# Side-chain replacements in an antibody Fv directed at a Nitrosomonas phage tail assembly chaperone

The site examined on this phage tail assembly chaperone from Nitrosomonas posed a problem of mixed chemistry. Its largely helical surface placed aromatic and aliphatic side chains close to acidic and basic ones, so an antibody had to cover nonpolar surface without burying charges that lacked a partner. Every structure and every effect on binding described here was computed, and none was measured.

Target sequence: MFKIEQQKTVIWPVPVSIPRDGGRITRSTFDAEFELLPQNEFTAIYQQDGGNDEDLLRRVLVGWQGVADPDGDPFDYSEERRELLIGIPYVRTALVSAYLDCSFGKAAARKN

Starting Fv sequences: VH: EVQLEQSGAELMKPGASVKISCKATGYTFTDDYIEWIKQRPGHSLEWIGEIDPEDGDTYYNEKVKGKVTFTADASSNTAYMQLSSLTSEDSAVYYCARGQSALEYWGQGTTLTVSS VL: DIELTQSPATLSVTPGDSVSLSCRASQSIDMALHWYQQKSHESPRLLIKYAMFSMSGIPSRFSGSGSGTDFTLSINSVETEDFGVYFCQQSGSSSWTFGGGTKLDIK

Computed backbone of the complex, before any changes:
């Protein structure tokens, strides 16, 4: 039986290394919802004039869970809030690294 | 603070067998494959193969087929590599490592010396 | 197996020089190429994954480029702590391979 698949998104853990005073690191993890791109679309983002990691994340980061604002209240996904998150260098780095593993990693190809 | 801690250096005679351990901490042991890498002095790195700690499924580089056996013990969060019928060509530093495709975390290495 | 050919085998430079290290794959591996630094008596350290994505904590003077078969690791203004051996590794097939390495030496 042939089954038509909906456009696929994947929920994937994003471990974040948060810099603290005195050179200490706090690790925390949240779940991101990623839309997986074909290789040619991925490559095109970095080839366009001014293309960068933020452009990738604007295209592929379509949701998240487990993010709180500084007051501890849920920081629910929106495109405006996505801009705030990806503007933070250590968060942006963590998101890109997680996306690469989700989209191209051995676990994504084999098991997960 | 993901860590891979390997067993200590080994000095072995030709024909013997040795078992090198790799204990994982700082993550869920069964979530990722453990990769094994060989490096002879002054040479490049050679991928030996991998084990999925969740089900014990293994993949070996064809060049080491019959020489190497991987096992894993989820109760102790430890992966093992056994080398058999040792020769001087087995003298090397052996690493365990972890990563999805790129190896982000490495053990400190275990030096194996097979004396002739 | 996919062969990775690194060149040059040895590169002698003075601190402050900018250098490029080459890795060439025997067949296309898209972006599945990763770069490591190994200093004497240490485990390899992952610098760049998927051709151009720097790991957290890697100095900005390191950058990667390329796709398909031709890949480059660039070091802008080499520092004394950068001397060591650099390896590329491919994950474009189920059987992973490493390049032969490029030794970065002080002139």
């Amino acid at each position: 039986m042939f089954k038509i698949e909906q456009q696929k998104t994947v929920i994937w853990p994003v471990p974040v290394s948060i810099p603290r005073d005195g050179g200490r690191i706090t690790r925390s993890t949240f779940d991101a919802e990623f839309e997986l791109l074909p290789q040619n679309e991925f490559t095109a983002i970095y080839q366009q004039d001014g293309g960068n990691d933020e452009d990738l994340l604007r295209r592929v980061l379509v949701g998240w869970q487990g993010v709180a604002d500084p007051d501890g209240d849920p920081f629910d996904y929106s495109e405006e809030r996505r801009e705030l998150l990806i503007g933070i260098p250590y968060v942006r780095t963590a998101l890109v690294s997680a996306y690469l593993d989700c989209s191209f990693g051995k676990a994504a190809a084999r098991k997960n | 603070e993901v860590q891979l801690e390997q067993s200590g250096a080994e000095l072995m005679k030709p024909g013997a067998s040795v078992k090198i351990s790799c204990k994982a901490t700082g993550y869920t042991f069964t979530d990722d494959y453990i990769e094994w890498i060989k490096q002879r002095p002054g040479h490049s790195l050679e991928w030996i193969g991998e084990i999925d700690p969740e089900d014990g499924d293994t993949y070996y580089n064809e060049k080491v087929k019959g020489k190497v056996t991987f096992t894993a013990d989820a109760s102790s969060n430890t992966a093992y590599m056994q080398l058999s019928s040792l020769t001087s060509e087995d003298s090397a530093v052996y690493y365990c490592a972890r990563g999805q495709s790129a190896l982000e975390y490495w053990g400190q290495g275990t030096t194996l010396t097979v004396s002739s | 197996d996919i062969e990775l050919t690194q060149s040059p085998a040895t590169l002698s430079v003075t601190p402050g020089d900018s250098v490029s290290l080459s890795c060439r794959a025997s067949q296309s591996i898209d972006m599945a190429l990763h770069w490591y630094q190994q200093k004497s008596h240490e485990s390899p350290r992952l610098l760049i994954k998927y051709a151009m994505f720097s790991m957290s904590g890697i100095p900005s003077r390191f950058s990667g480029s390329g796709s398909g078969t031709d890949f480059t690791l660039s070091i802008n203004s080499v520092e004394t702590e950068d001397f060591g051996v650099y390896f590329c590794q491919q994950s474009g097939s189920s059987s992973w391979t490493f390049g032969g390495g490029t030794k970065l030496d002080i002139k």

Residues were numbered sequentially along each chain, rather than by an antibody convention. In the starting model, the light-chain CDR-L2 loop lay against target Phe42, Tyr46, Val96, Leu100 and Phe104, while heavy-chain Glu35 and Glu50 formed salt bridges with target Lys106. Each design was made from, and compared with, the best sequence found up to that point, termed the parent sequence.

## 1. Heavy-chain Glu35Asp/Tyr105Trp

For heavy-chain Glu35Asp/Tyr105Trp, the predicted outcome was essentially no change in affinity, and the parent sequence was retained. The shorter aspartate preserved the salt bridge to target Lys106, suggesting some latitude in the length of this acid. In CDR-H3, Tyr105 had only grazed target Arg27, and tryptophan found no consistent partner.

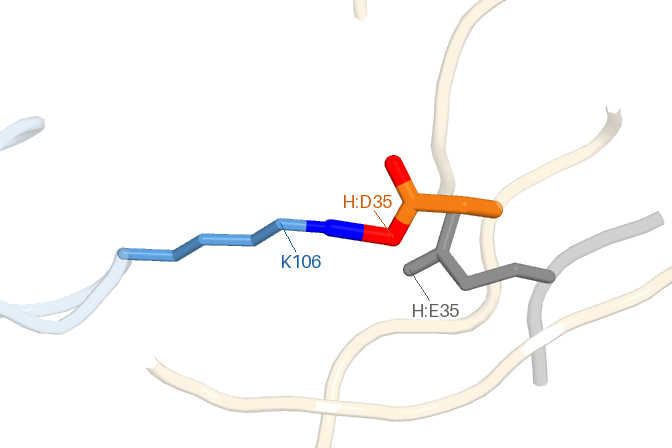
Heavy-chain Glu35Asp beside target Lys106, with the old side chain in gray, the new one in orange and target residues in blue. These views use one predicted model apiece and draw its polar contacts as dashes; only those that persist from model to model count as bonds in the text.

## 2. Heavy-chain Tyr33Phe/Asp55Tyr/Ser101His and light-chain Phe53Ile

Examined in silico, heavy-chain Tyr33Phe/Asp55Tyr/Ser101His with light-chain Phe53Ile appeared to be a poorer binder and was discarded. No reliable arrangement of the complex emerged. In the parent sequence, heavy-chain Tyr33 had rested on target Arg110, Asp55 had lacked a steady partner, and Ser101 had brushed the target's Phe104 to Lys106 segment. Light-chain Phe53 had lain against target Phe42, Tyr46, Val96 and Leu100. Isoleucine may have covered that patch less well than a flat ring, but the four replacements could not be separated.

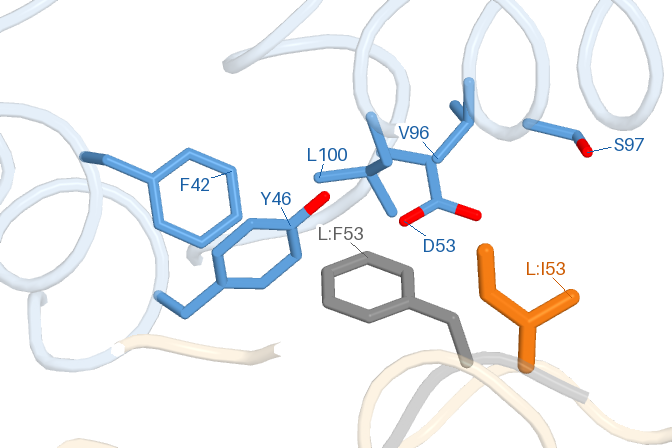
Light-chain Phe53Ile among target Phe42, Tyr46, Val96 and Leu100.

## 3. Heavy-chain Phe29Tyr/Glu50Ala

Heavy-chain Phe29Tyr/Glu50Ala improved predicted binding and became the parent sequence. Position 29, previously without a stable contact, now reached target Pro15. Alanine at position 50 gave up the salt bridge to target Lys106 and only skimmed Arg110.

The antibody also shifted on the target. Heavy-chain Glu35 paired with target Arg110, heavy-chain Tyr33 reached target Lys111, and light-chain Met31 reached target Phe104. Meanwhile, heavy-chain Gln100 lost its backbone hydrogen bond to target Lys106, light-chain Trp96 left the same residue, and light-chain Lys49 lost its salt bridge to target Asp101. The gain may have reflected this rearrangement as a whole and could not be assigned to either replacement.

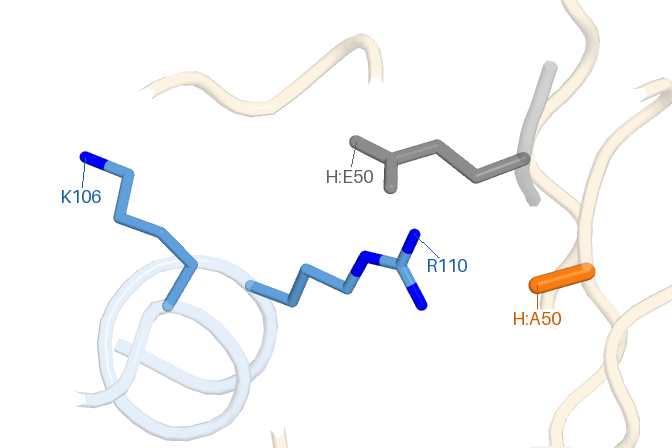
Heavy-chain Glu50Ala beside target Lys106 and Arg110.

## 4. Heavy-chain Tyr29Phe/Ser101Pro and light-chain Met52Phe/Ser94Ala

A large loss of affinity was predicted for heavy-chain Tyr29Phe/Ser101Pro with light-chain Met52Phe/Ser94Ala, and the design was rejected. The complex could not be modelled with confidence. Previously, heavy-chain Ser101 had hydrogen-bonded to the backbone of target Lys106, and Tyr29 had contacted target Pro15. Light-chain Met52 had lain on target Tyr46, with Ser94 at the fringe of target Arg110. Proline, which lacks a hydroxyl and constrains the backbone, was a plausible but unproven cause.

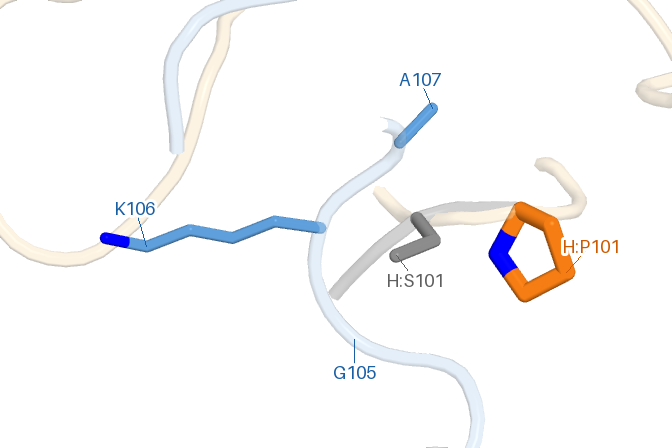
Heavy-chain Ser101Pro beside target Gly105, Lys106 and Ala107.

## 5. Heavy-chain Gln100Gly

Heavy-chain Gln100Gly looked like a weaker binder in the calculations and was not kept. Glutamine had packed against target Asp101 and Ala107, whereas glycine held no consistent contact. Removing the side chain probably left a gap beside the target's charged residues and may also have loosened CDR-H3.

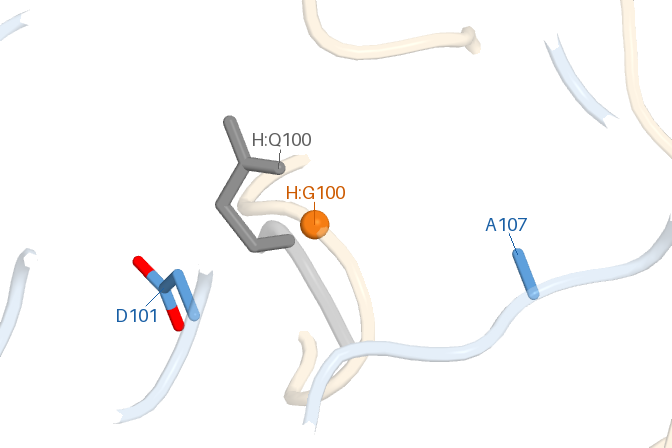
Heavy-chain Gln100Gly beside target Asp101 and Ala107.

## 6. Heavy-chain Tyr33Trp and light-chain Met31Ala

Heavy-chain Tyr33Trp with light-chain Met31Ala weakened modelled binding, leaving the parent sequence in place. Tryptophan contacted the same target residues as tyrosine, Arg110 and Lys111. Alanine still touched target Phe104 but no longer reached Phe42. Contacts also disappeared between heavy-chain Gln100 and target Ala107, and between light-chain Tyr50 and target Asp101. Reduced coverage of the aromatic surface was a reasonable explanation, although the bulkier tryptophan could have contributed.

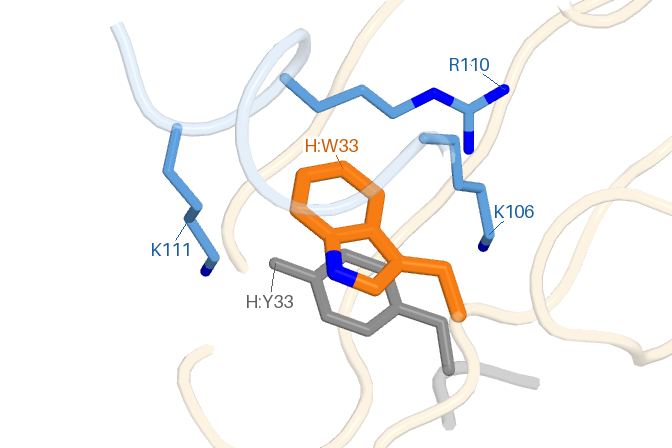
Heavy-chain Tyr33Trp beside target Lys106, Arg110 and Lys111.

## 7. Light-chain Ser94Thr

For light-chain Ser94Thr, the prediction was little change in affinity, and the replacement was not adopted. The added methyl group turned a marginal approach to target Arg110 into packing. Any benefit may have been offset elsewhere, since heavy-chain Gln100 withdrew from target Ala107 and light-chain Tyr50 no longer packed on target Asp101.

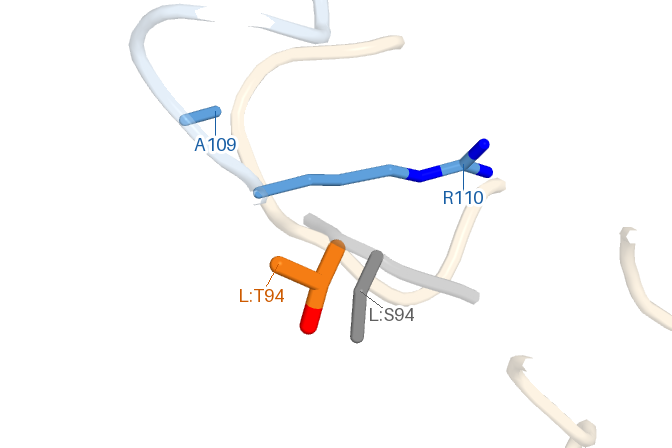
Light-chain Ser94Thr beside target Ala109 and Arg110.

## 8. Light-chain Met31Tyr

Assessed computationally, light-chain Met31Tyr appeared to be a stronger binder and was carried forward. Tyrosine retained the methionine's contacts with target Phe42 and Phe104, extended to Gln39, and formed a hydrogen bond with Thr43. It apparently suited a spot where aromatic surface met a polar rim, offering a ring to one and a hydroxyl to the other. The gain came even though heavy-chain Tyr33 and Asp52 lost their packing and salt bridge, respectively, with target Lys111.

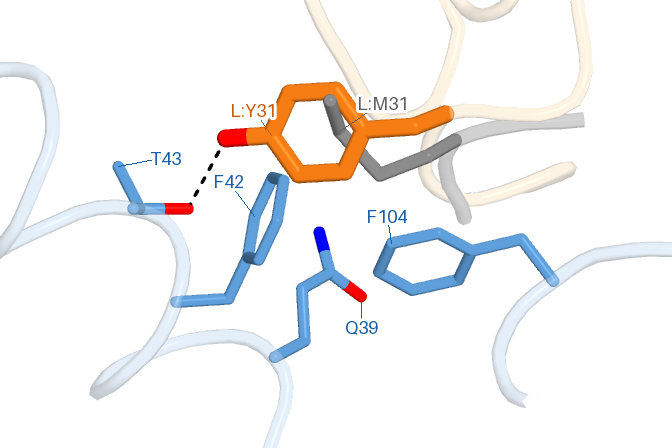
Light-chain Met31Tyr among target Gln39, Phe42, Thr43 and Phe104.

## 9. Heavy-chain Ser101Asn and light-chain Asp30Ser

Heavy-chain Ser101Asn with light-chain Asp30Ser greatly weakened predicted binding and was discarded. Asparagine failed to reproduce the serine's hydrogen bond to the backbone of target Lys106 and only brushed Phe104, Gly105 and Lys106. Light-chain position 30 exchanged packing on target Gln39 and Phe104 for a hydrogen bond to Gln39. The close approach to the target backbone may have required a small donor, although both replacements remained possible causes.

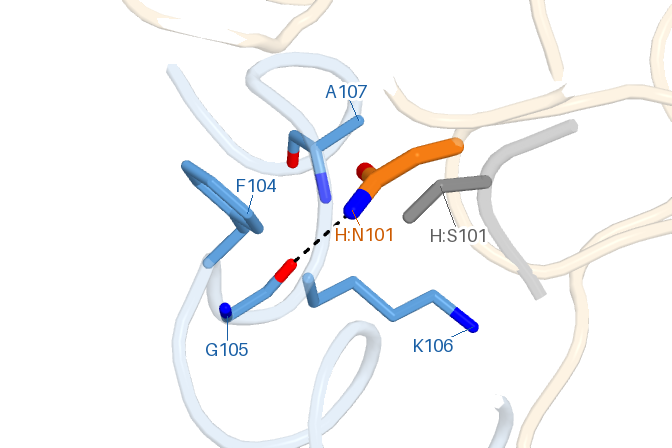
Heavy-chain Ser101Asn beside target Phe104, Gly105, Lys106 and Ala107.

## 10. Light-chain Ser94Val

The expected affinity of light-chain Ser94Val was about that of the parent sequence, which was retained. Serine had made no steady contact in this background, whereas valine packed against target Ala109 and Arg110. As with threonine, additional contact at this CDR-L3 position brought no evident advantage by itself.

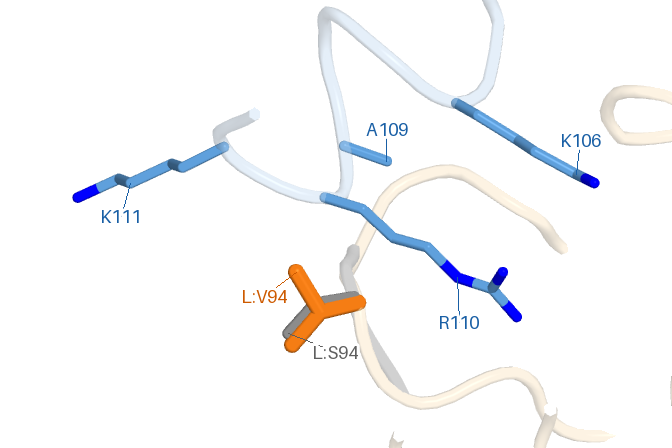
Light-chain Ser94Val near target Lys106, Ala109, Arg110 and Lys111.

## 11. Heavy-chain Tyr33Ser/Ala50Glu and light-chain Ile29Val/Ser94Val

In silico, heavy-chain Tyr33Ser/Ala50Glu with light-chain Ile29Val/Ser94Val emerged as a better binder, and all four replacements entered the parent sequence. The restored heavy-chain Glu50 formed salt bridges with target Lys106 and Arg110, and heavy-chain Glu35 regained Lys106. Heavy-chain position 33 gave up its packing on target Arg110 and only grazed Lys106. Light-chain Val94 packed on target Arg110 and hydrogen-bonded to it through the backbone, while light-chain position 29 had no stable contact before or after.

Removing the tyrosine ring may have made room for the acids to engage both basic residues. That would help explain why glutamate belonged to an improved design here although its removal accompanied a gain in design 3, but no variant tested the idea directly.

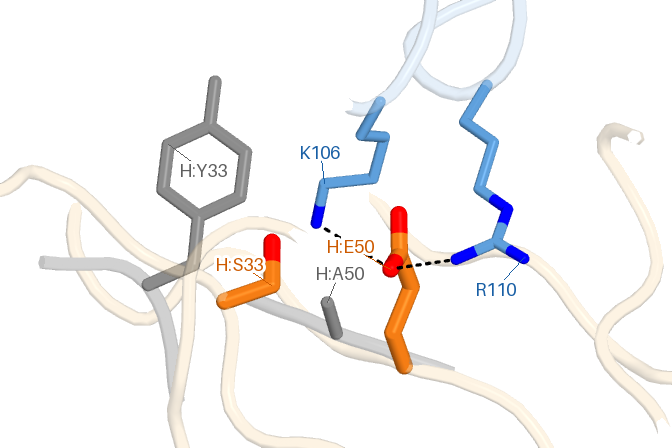
Heavy-chain Ala50Glu and Tyr33Ser beside target Lys106 and Arg110.

## 12. Light-chain Tyr50Glu

Light-chain Tyr50Glu severely weakened computed binding and was rejected. Tyrosine had packed against target Leu100 and Phe104 while hydrogen-bonding to Asp101; with glutamate, no dependable binding geometry was found. The replacement presumably removed nonpolar coverage and placed a negative charge beside the target's aspartate.

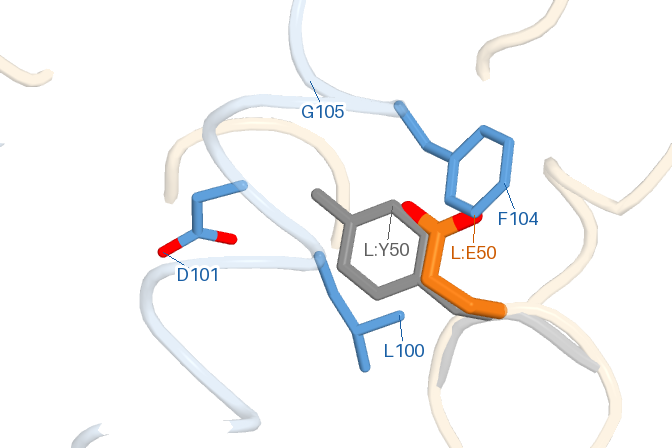
Light-chain Tyr50Glu among target Leu100, Asp101, Phe104 and Gly105.

## 13. Heavy-chain Ser33Asn/Glu50Asp/Tyr59Phe and light-chain Asp30Ser

No appreciable change in affinity was predicted for heavy-chain Ser33Asn/Glu50Asp/Tyr59Phe with light-chain Asp30Ser, so the parent sequence stood. Heavy-chain Asp50 kept the salt bridges to target Lys106 and Arg110, Phe59 still lay on Arg110, and Asn33 remained marginal to Lys106. Light-chain Ser30 again traded packing on target Gln39 and Phe104 for a hydrogen bond to Gln39. Its tolerance here pointed toward heavy-chain Ser101Asn as the main liability in design 9, although the backgrounds differed.

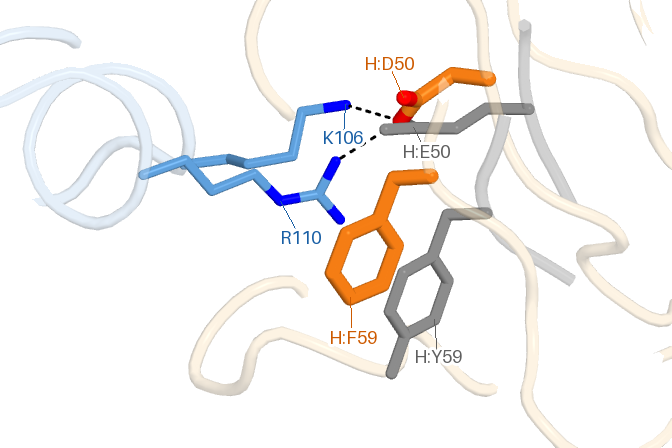
Heavy-chain Glu50Asp and Tyr59Phe beside target Lys106 and Arg110.

## 14. Heavy-chain Tyr59Leu

When modelled, heavy-chain Tyr59Leu appeared to be a stronger binder and became the parent sequence. Leucine made only slight contact with target Arg110, against which tyrosine had packed. Heavy-chain Tyr29 also left target Pro15, and light-chain Asp30 left target Phe104. The contacts therefore did not explain the gain.

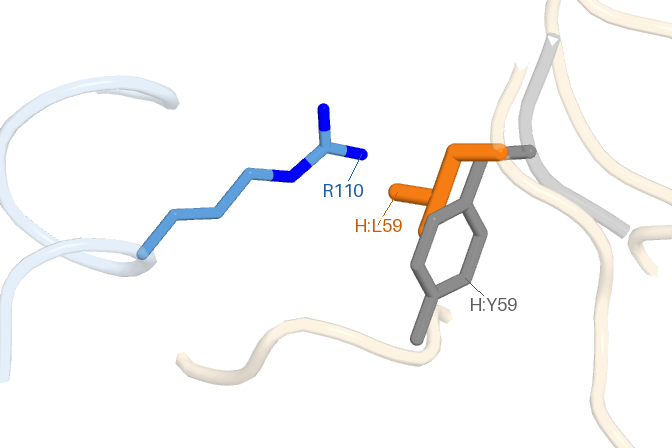
Heavy-chain Tyr59Leu beside target Arg110.

## 15. Heavy-chain Leu59Tyr and light-chain Phe53Tyr

Heavy-chain Leu59Tyr with light-chain Phe53Tyr sharply weakened predicted binding and was discarded. Heavy-chain Tyr59 lost even the leucine's slight contact with target Arg110. Light-chain Tyr53 kept target Val96 and Leu100 and hydrogen-bonded to the backbone of Thr93, but lost Phe42 and Tyr46. Reversing design 14 probably accounted for part of the decline. Its size suggested that the new hydroxyl also did harm, perhaps by drawing the ring away from its aromatic partners.

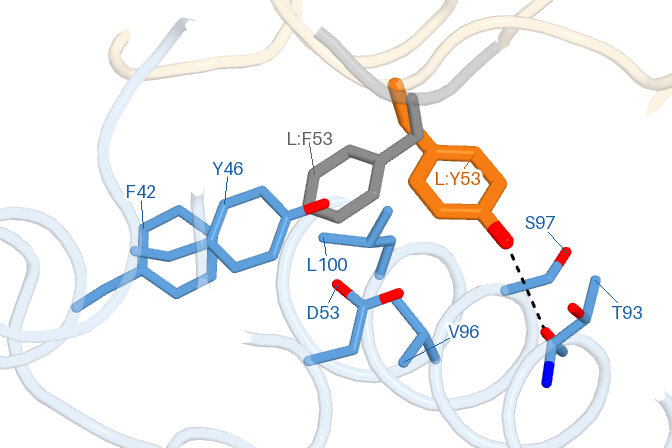
Light-chain Phe53Tyr among target Phe42, Tyr46, Thr93, Val96 and Leu100.

## The resulting Fv and the requirements of the site

Design 14 was the best overall, with a confidently modelled interface and far better predicted binding than the starting Fv. It carried heavy-chain Phe29Tyr/Tyr33Ser/Tyr59Leu and light-chain Ile29Val/Met31Tyr/Ser94Val. In its final model, heavy-chain Tyr29 packed on target Arg27, to which heavy-chain Tyr105 formed a hydrogen bond.

Final Fv sequences: VH: EVQLEQSGAELMKPGASVKISCKATGYTYTDDSIEWIKQRPGHSLEWIGEIDPEDGDTLYNEKVKGKVTFTADASSNTAYMQLSSLTSEDSAVYYCARGQSALEYWGQGTTLTVSS VL: DIELTQSPATLSVTPGDSVSLSCRASQSVDYALHWYQQKSHESPRLLIKYAMFSMSGIPSRFSGSGSGTDFTLSINSVETEDFGVYFCQQSGSVSWTFGGGTKLDIK

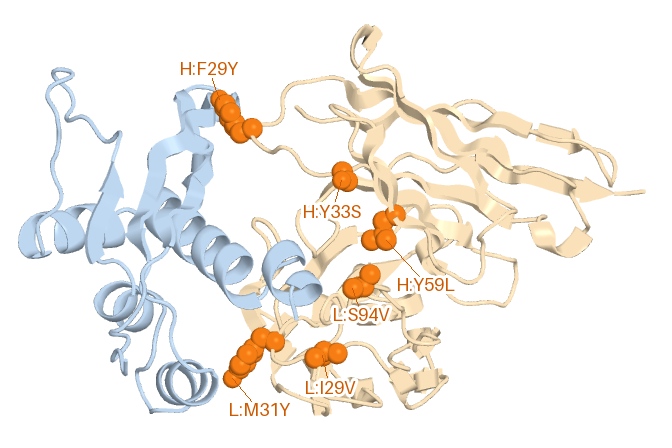
The whole final complex, with the target in pale blue, the binder in pale orange and side chains that differ from the start as orange spheres.

On the target's nonpolar face, the predictions favored aromatic light-chain residues matched to their surroundings. Tyrosine suited positions 31 and 50, where the ring met target Phe42, Leu100 or Phe104 and a hydrogen bond could form to Thr43 or Asp101. Phenylalanine appeared preferable at position 53, among target Phe42, Tyr46, Val96 and Leu100.

At target Lys106 and Arg110, the favored design placed acids at heavy-chain positions 35 and 50, and aspartate was tolerated at each in combination with other replacements. Nearby, it had a small polar residue at heavy-chain position 33 and leucine in preference to tyrosine at 59. In CDR-H3, the predictions favored retaining Gln100 against target Asp101 and Ser101 against the target backbone.

The models argued against an acid at light-chain position 50 and glycine at heavy-chain position 100. Less directly, they disfavored shrinking light-chain residue 31 or replacing light-chain Phe53 or heavy-chain Ser101. Extra packing on target Arg110 was not in itself enough to improve predicted affinity.